The target is a carrier domain-containing protein.

Target sequence: MSLTHGKLIGYLRESLNIAHADSESELFSSGLLDSVSMVNLLAFVEQTTGLAIRAEDVTLENFDTPSRIIRFAEASA

Starting antibody Fv, numbered sequentially along each chain: VH: EVQLVESGGGLVQPGGSLRLSCAASGFTLSRYEMHWVRQAPGKGLEWVASILPGRGSISYADSVKGRFTISADTSKNTAYLQMNSLRAEDTAVYYCARHGFDEGPFALAYWGQGTLVTVSS VL: DIQMTQSPSSLSASVGDRVTITCRASQSSYYLLAWYQQKPGKAPKLLIYSASSRPSGVPSRFSGSRSGTDFTLTISSLQPEDFATYYCQQLSSSSGGWFTFGQGTKVEIK

Modelled complex:
Amino acid sequence: MSLTHGKLIGYLRESLNIAHADSESELFSSGLLDSVSMVNLLAFVEQTTGLAIRAEDVTLENFDTPSRIIRFAEASA
Amino acid sequence: EVQLVESGGGLVQPGGSLRLSCAASGFTLSRYEMHWVRQAPGKGLEWVASILPGRGSISYADSVKGRFTISADTSKNTAYLQMNSLRAEDTAVYYCARHGFDEGPFALAYWGQGTLVTVSS
Amino acid sequence: DIQMTQSPSSLSASVGDRVTITCRASQSSYYLLAWYQQKPGKAPKLLIYSASSRPSGVPSRFSGSRSGTDFTLTISSLQPEDFATYYCQQLSSSSGGWFTFGQGTKVEIK
């Protein structure tokens, strides 16, 4: 039920093919992920946490780095 | 200021080929997902293809797979659509568009003016 | 699989009318939908993203809402410049994240 840095980085590397991701890598603003990968990332976060992510919350502030995604998931729990 | 300018449209016979260009200005092409969307005369919008040039990821609509190739030249800040084996049903205005996270994630916030492709014998 | 059904295909209305256009997804797994306005001879213009958010410069009379798989665009008081064709569009997570437009709704002057 919890999303850890290890789970998230593992997913980014193995499923979304981002070999050098770390907790501060800019996923969307640097052009590492496309729209399809973003939808898959959102689904992974929902499946791992049990959250229902609202479209309004899909922002760079909440999702552009692994650290921001973790913070968002923790604040939303 | 973001601008997108399509070119390369024209009249072509069935079975022929044509290459469309989308010249981008006001942003770095490699960081943004670019799309081709077409509209047949009197019809609705149909998504055709997308590319994220920095990542190299590419997607196609089923109706064009194997016939169309999307590409980008980041040194020229230009995206391309190579269209081969053209059919009458490919007749349309072709738009290029950019998605934008800041202006609407997953939405096509910026559009070019379109270029007309006519496929007829 | 996933299809967008947009209704009505056309409507006639007068300036000042409240206009409602609906898109229905065939599945309930979507949370991202956009609305576009297109005038004859022009490229589409983004009106609404993320189902209900309005980009800068879009008049407040345009609003979007969602109920389950039904998405609605509302024009609260139709203006002369609002006579156009409107399209919904979504990105689906099933079958590889396909981009799908609705069939369009033409709004004409009565």

All structures and binding effects described here are computed, not measured.

The first design combines heavy-chain L52N with light-chain L91F, and the pair is predicted to be detrimental to binding. In CDR-H2, Leu52 lies against the target's loop at Gly31, Leu33 and Asp34, whereas the more polar Asn52 keeps only Asp34. In CDR-L3, Phe91 retains the leucine's contacts with the target's helical Ser35 and Val39 and adds Val36. The reduced coverage of the loop looks the likelier cost, though the two mutations cannot be separated here.

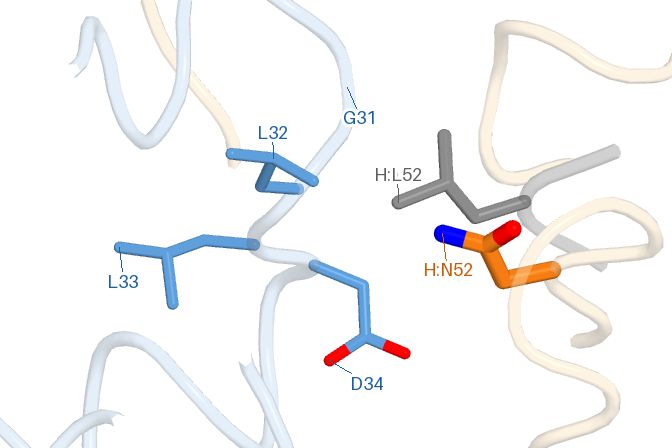
Heavy-chain L52N is shown with the old side chain in gray, the new one in orange and target residues Gly31 to Asp34 in blue. Dashes in these pictures mark polar contacts in a single prediction; the text goes by what most predictions agree on, which may be fewer bonds.

Under heavy-chain L52Y alone, predicted binding is worse than for the starting antibody, which is still the working design. Tyr52 keeps the leucine's contacts with target Gly31, Leu33 and Asp34 and adds a hydrogen bond to the Gly31 backbone. The contacts do not explain the loss; perhaps a compact aliphatic side chain fits this loop more comfortably than a rigid ring.

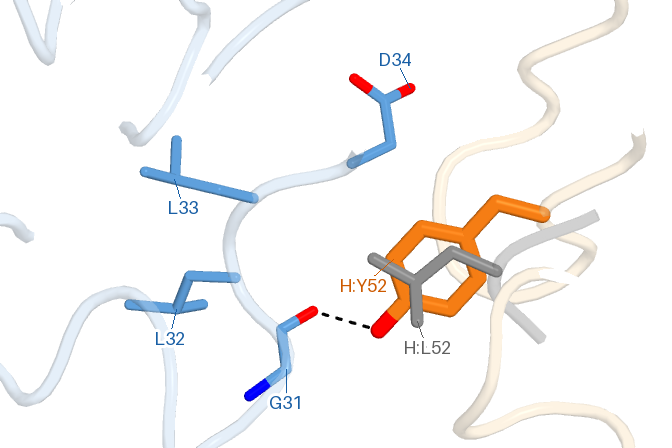
Heavy-chain L52Y is shown beside target Gly31, Leu32, Leu33 and Asp34.

With heavy-chain F106V and light-chain L91G together, the antibody is predicted to bind more loosely. Phe106, in CDR-H3, covers a largely hydrophobic helical face made of target Ser35, Met38, Val39 and Leu42, while valine only grazes Val39. Gly91 has no side chain to offer and makes no lasting contact. Heavy-chain Pro105 picks up target Ser35 and Met38, but that apparently cannot replace the nonpolar surface removed by the pair.

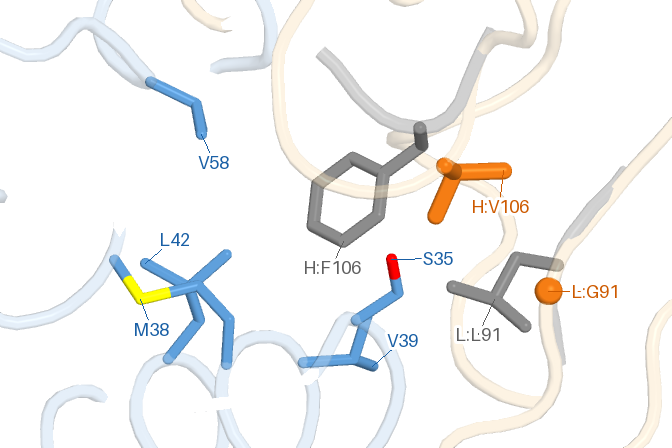
Heavy-chain F106V and light-chain L91G are shown with target Ser35, Met38, Val39, Leu42 and Val58.

The variant carrying heavy-chain H99L and F106W is predicted to bind more tightly than the working design. Trp106 keeps target Ser35 and Met38, gives up Val39 and Leu42, and reaches Phe28, Val58, Thr59 and Leu60. The broad indole thus spans the helix and neighboring loops, a plausible way to bury more hydrophobic surface. Leu99, also in CDR-H3, just brushes target Ser35, where histidine had no steady contact. Nearby, heavy-chain Pro105 gains target Leu60 and heavy-chain Phe101 loses target Phe28. The gain belongs to the pair, and both mutations enter the working design.

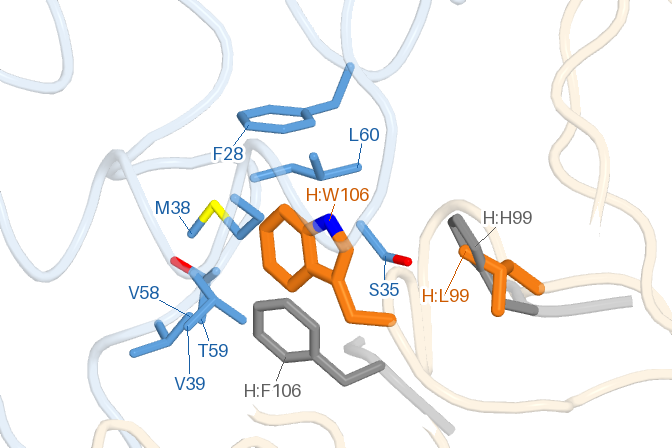
Heavy-chain F106W and H99L are shown with target Phe28, Ser35, Met38, Val39 and Val58 to Leu60.

On this new background, light-chain S50Y with L91H is predicted to be strongly detrimental. Ser50, in CDR-L2, only skims target Ala55, Glu56 and Val58, while tyrosine rests firmly against Ala55 and Val58. His91 meets target Ser35 and Val39 just as leucine does. Heavy-chain Trp106, however, loses target Thr59, so the tyrosine may be crowding the stretch that the indole uses, although the more polar histidine could also contribute.

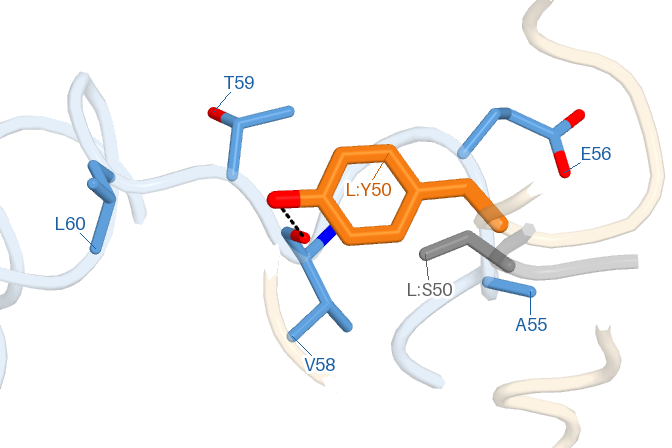
Light-chain S50Y is shown with target Ala55, Glu56, Val58, Thr59 and Leu60.

Under heavy-chain W106F, a reversion that leaves Leu99 in place, computed binding is worse. Phenylalanine still reaches target Phe28, Met38 and Val58 but lets go of Ser35, Thr59 and Leu60, and light-chain Tyr30 loses a hydrogen bond to target Glu46. This isolates a contribution from the tryptophan, most likely through its greater reach. Whether Leu99 helps in its own right remains open.

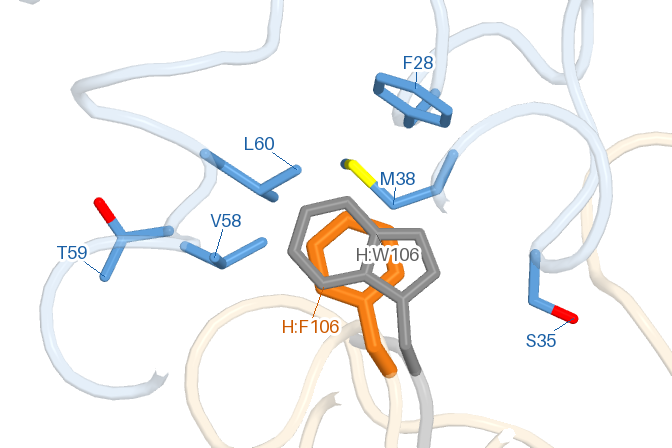
Heavy-chain W106F is shown with target Phe28, Ser35, Met38 and Val58 to Leu60.

With light-chain L91R and S93A, the antibody is expected to hold the target more loosely than the working design does. Arg91 hydrogen-bonds to target Ser35 but loses Val39, while Ala93 preserves the serine's contact with Val39. Light-chain Trp98 also loses target Val36. Bringing a charge up to this valine-bearing surface without an acidic partner may cost more than the hydrogen bond returns, though the alanine is not tested separately.

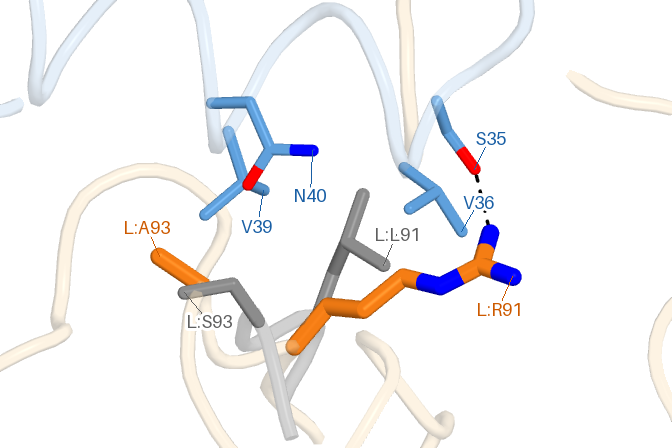
Light-chain L91R and S93A are shown with target Ser35, Val36, Val39 and Asn40.

The heavy-chain L52Y and R55G variant is predicted to bind far less tightly. In the working design, Leu52 lies against target Gly31, Leu33 and Asp34, while Arg55, also in CDR-H2, touches Leu33 and hydrogen-bonds to the backbones of Leu16 and Leu32. The variant cannot be placed reliably on the target, so its contacts are unknown. The tyrosine was already unfavorable alone, and removing the arginine plausibly takes away an anchor as well.

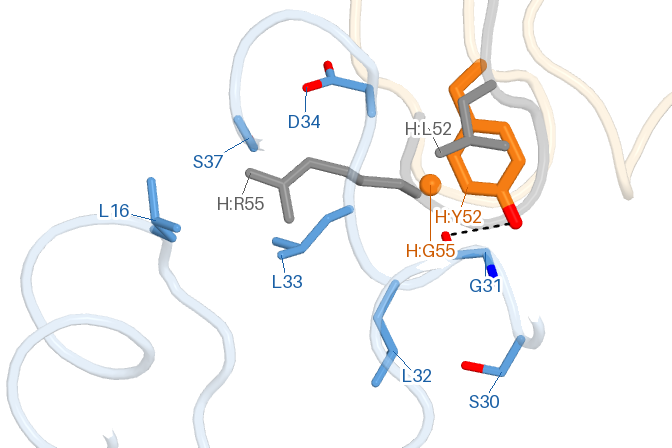
Heavy-chain L52Y and R55G are shown with target Leu16, Ser30 to Asp34 and Ser37.

Applied together, heavy-chain R31L and R55F are predicted to weaken binding. In CDR-H1, Arg31 hydrogen-bonds to the backbone of target Ser29, whereas leucine simply leans on Ser30. Phe55 touches target Gly31 and Leu32 but loses the arginine's bonds to the Leu16 and Leu32 backbones. Exposed backbone carbonyls in loops are natural partners for a guanidinium group, and neither replacement side chain can donate to them. That is a reasonable explanation, without telling us which arginine matters more.

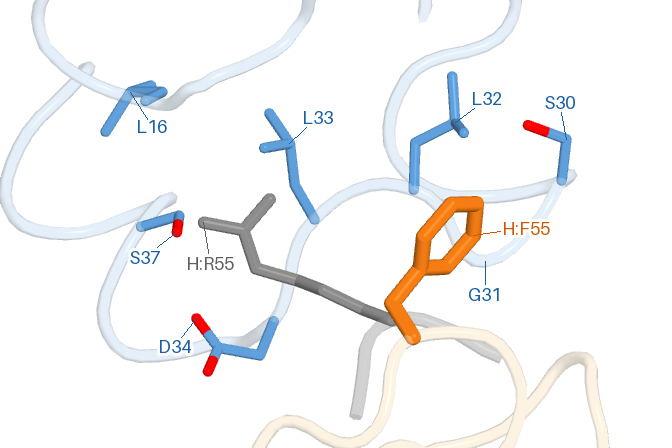
Heavy-chain R55F is shown with target Leu16, Ser30 to Asp34 and Ser37.

Under heavy-chain L52H with light-chain S92W, predicted binding is much worse. His52 keeps target Gly31 and Asp34 but loses Leu33. In CDR-L3, Ser92 lightly touches target Val39, and the much larger tryptophan finds no stable contact at all. Heavy-chain Arg55 gains a salt bridge to target Asp34, while heavy-chain Trp106 loses target Ser35. Either a polar ring at the loop or unaccommodated bulk in CDR-L3 could be responsible.

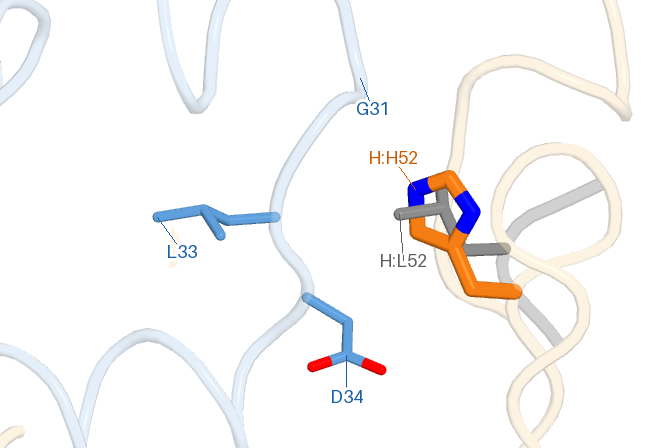
Heavy-chain L52H is shown with target Gly31, Leu33 and Asp34.

With heavy-chain G54R alone, the antibody is predicted to bind more tightly. Gly54, in CDR-H2, has no persistent contact, whereas arginine lies against target Gly31 and hydrogen-bonds to the Ser30 backbone. Its neighbors adjust too. Heavy-chain Arg55 gains contact with target Leu32 and Asp34, heavy-chain Arg31 trades its bond to target Ser29 for contact with Ser30, and heavy-chain Leu52 loses target Leu33. Having a side chain here seems to extend the hold on the loop, and Arg54 joins the working design.

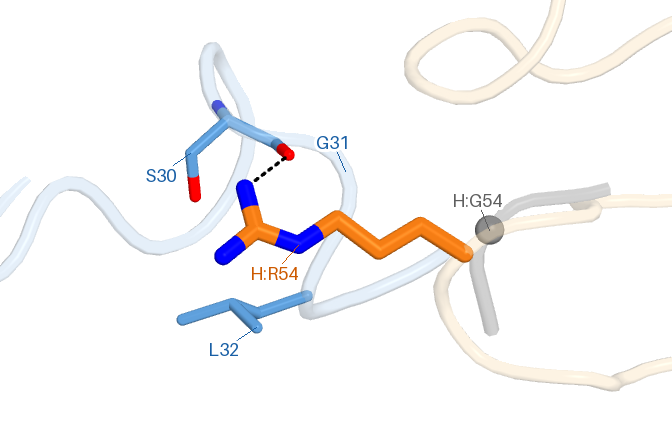
Heavy-chain G54R is shown with target Ser30, Gly31 and Leu32.

The heavy-chain E33D variant is predicted to bind far less tightly than this updated working design. Glu33, in CDR-H1, hydrogen-bonds to both the backbone and the side chain of target Ser35, despite sitting near the like charge of Asp34. Aspartate keeps those bonds and now presses against Asp34. The contacts hardly account for so large a loss, but a shorter side chain may have to draw the two acidic residues uncomfortably close to reach the serine.

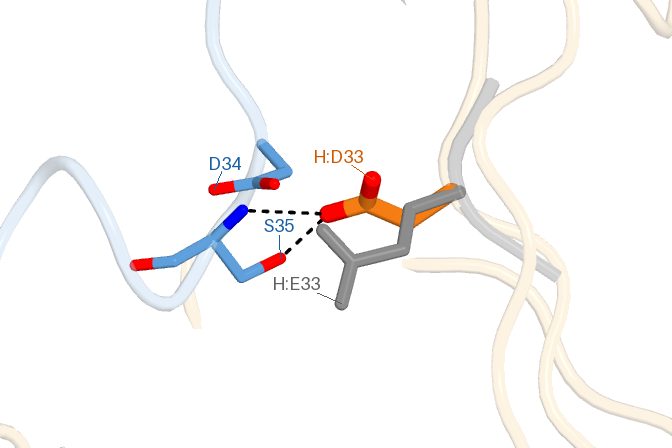
Heavy-chain E33D is shown with target Asp34 and Ser35.

Heavy-chain L52N, this time by itself, is predicted to be strongly detrimental. Leucine rests against target Gly31 and Asp34; asparagine keeps Asp34 and forms hydrogen bonds to the Gly31 and Leu33 backbones. Elsewhere, heavy-chain Arg31 loses target Ser30 and light-chain Ser93 loses target Val39. As with tyrosine, new hydrogen bonds accompany a poorer result, which suggests that the leucine's shape and nonpolar character are worth more here than polar contacts.

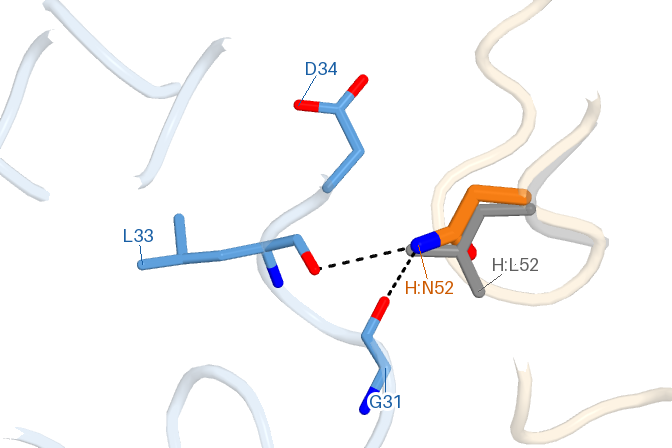
Heavy-chain L52N is shown with target Gly31, Leu33 and Asp34.

Under heavy-chain R54L, computed binding is essentially unaffected, and the working design keeps its arginine. Leucine preserves the contact with target Gly31 while dropping the hydrogen bond to Ser30. The earlier gain at this position therefore seems to need neither that bond nor the positive charge. It more likely comes from covering Gly31, or from replacing a flexible glycine in the antibody loop.

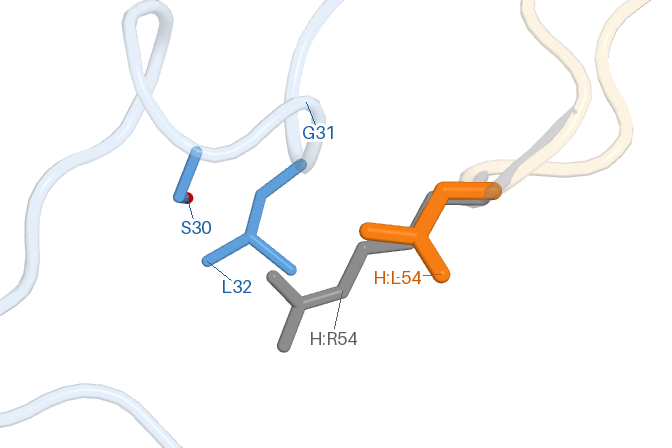
Heavy-chain R54L is shown with target Ser30, Gly31 and Leu32.

With heavy-chain W106Y and light-chain F99Y, the antibody is predicted to bind much more loosely. Tyr106 retains only target Met38 and Val58, surrendering Phe28, Ser35, Thr59 and Leu60. In CDR-L3, Tyr99 hydrogen-bonds to target Ser35, which phenylalanine merely grazes. The second mutation may share the blame, but the result agrees with the W106F reversion in suggesting that a single ring covers too little of this patch.

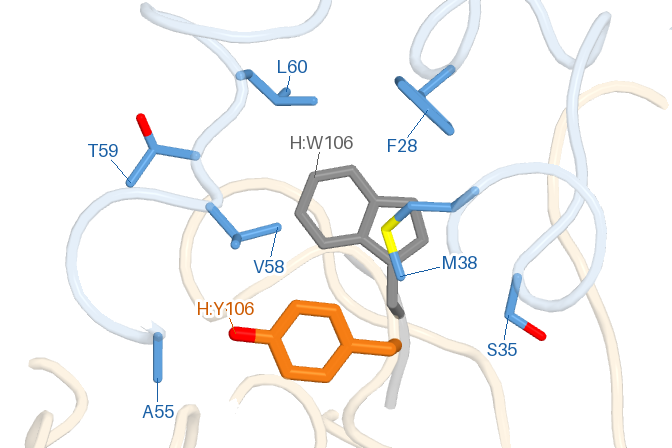
Heavy-chain W106Y is shown with target Phe28, Ser35, Met38, Ala55 and Val58 to Leu60.

The light-chain L91N variant is predicted to bind about as tightly as the working design and is not carried forward. Leu91 now rests only against target Ser35, and asparagine makes glancing contact with Ser35 and Val39. Leucine's hydrophobic contact evidently contributes little in this background, a reason for caution in blaming position 91 for the earlier paired losses.

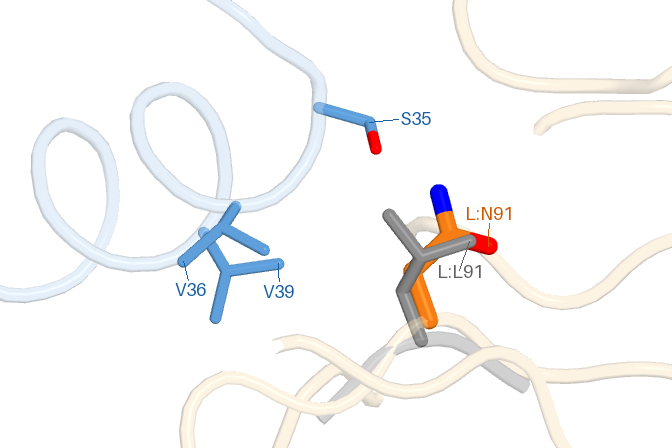
Light-chain L91N is shown with target Ser35, Val36 and Val39.

Heavy-chain R54I combined with light-chain S50Y is predicted to be strongly detrimental to binding. Ile54 keeps target Gly31 and loses the Ser30 hydrogen bond, much as the tolerated leucine does. Tyr50 again presses on target Ala55 and Val58, and again heavy-chain Trp106 loses target Thr59; heavy-chain Pro105 also loses target Leu60. The recurring pattern points to the tyrosine, though it is never tested alone and the branched isoleucine could carry its own cost.

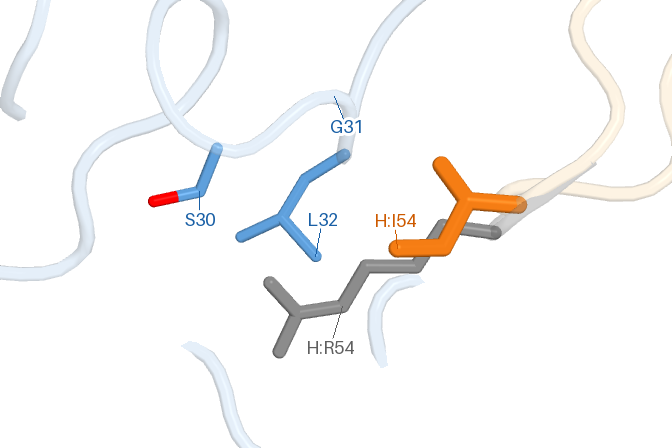
Heavy-chain R54I is shown with target Ser30, Gly31 and Leu32.

Under heavy-chain R54S with light-chain L91Y, predicted binding is about the same, and the working design stays as it is. Ser54 keeps the contact with target Gly31 and hydrogen-bonds to its backbone in place of Ser30's. Tyr91 retains target Ser35 and adds Val39, which light-chain Ser93 loses. Unless opposing effects cancel, both positions accept quite different side chains.

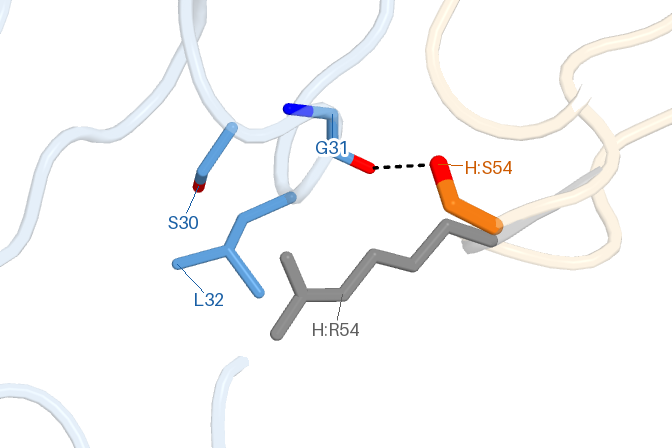
Heavy-chain R54S is shown with target Ser30, Gly31 and Leu32.

The best design overall carries heavy-chain G54R, H99L and F106W with the light chain unchanged. It is predicted to bind far better than the starting antibody, and its interface is modelled with confidence.

Final sequence: VH: EVQLVESGGGLVQPGGSLRLSCAASGFTLSRYEMHWVRQAPGKGLEWVASILPRRGSISYADSVKGRFTISADTSKNTAYLQMNSLRAEDTAVYYCARLGFDEGPWALAYWGQGTLVTVSS VL: DIQMTQSPSSLSASVGDRVTITCRASQSSYYLLAWYQQKPGKAPKLLIYSASSRPSGVPSRFSGSRSGTDFTLTISSLQPEDFATYYCQQLSSSSGGWFTFGQGTKVEIK

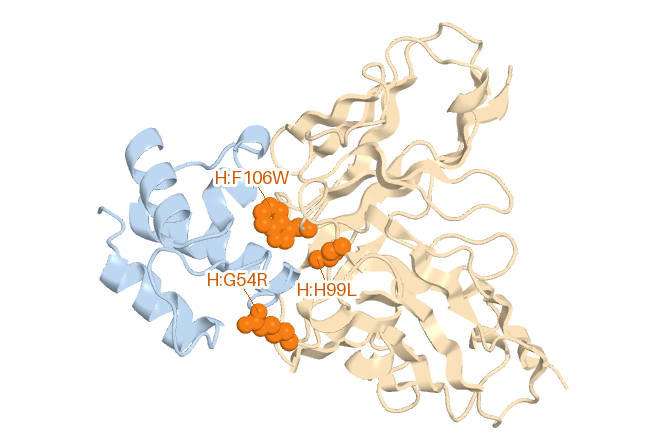
The whole final complex is shown with the target in pale blue, the antibody in pale orange and side chains that differ from the start as orange spheres.

For this target, the predictions favor a large aromatic side chain over the patch formed by Phe28, Ser35, Met38, Val58, Thr59 and Leu60. Tryptophan at heavy-chain 106 serves best among those tried, with heavy-chain Pro105 alongside at target Leu60. Heavy-chain Leu99 accompanies it, without separate evidence of benefit.

Along the target's Ser30 to Asp34 loop, they favor a compact nonpolar leucine at heavy-chain 52 and a side chain covering Gly31 at heavy-chain 54, where arginine and leucine do equally well and serine appears acceptable. Heavy-chain Arg55 seems worth keeping, though it is only ever changed in pairs: in the final model it hydrogen-bonds to the target's Leu16 and Leu32 backbones and Ser37, and forms a salt bridge with Asp34. Target Ser35 is better served by glutamate than by aspartate at heavy-chain 33.

The light chain supplies contacts around target Val39, Leu42 and Glu46, and its position 91 has some latitude. The predictions argue against smaller side chains at heavy-chain 106 or 33, polar or aromatic replacements at heavy-chain 52, and probably bulk at light-chain 50. An added hydrogen bond is not in itself a reason to expect tighter binding.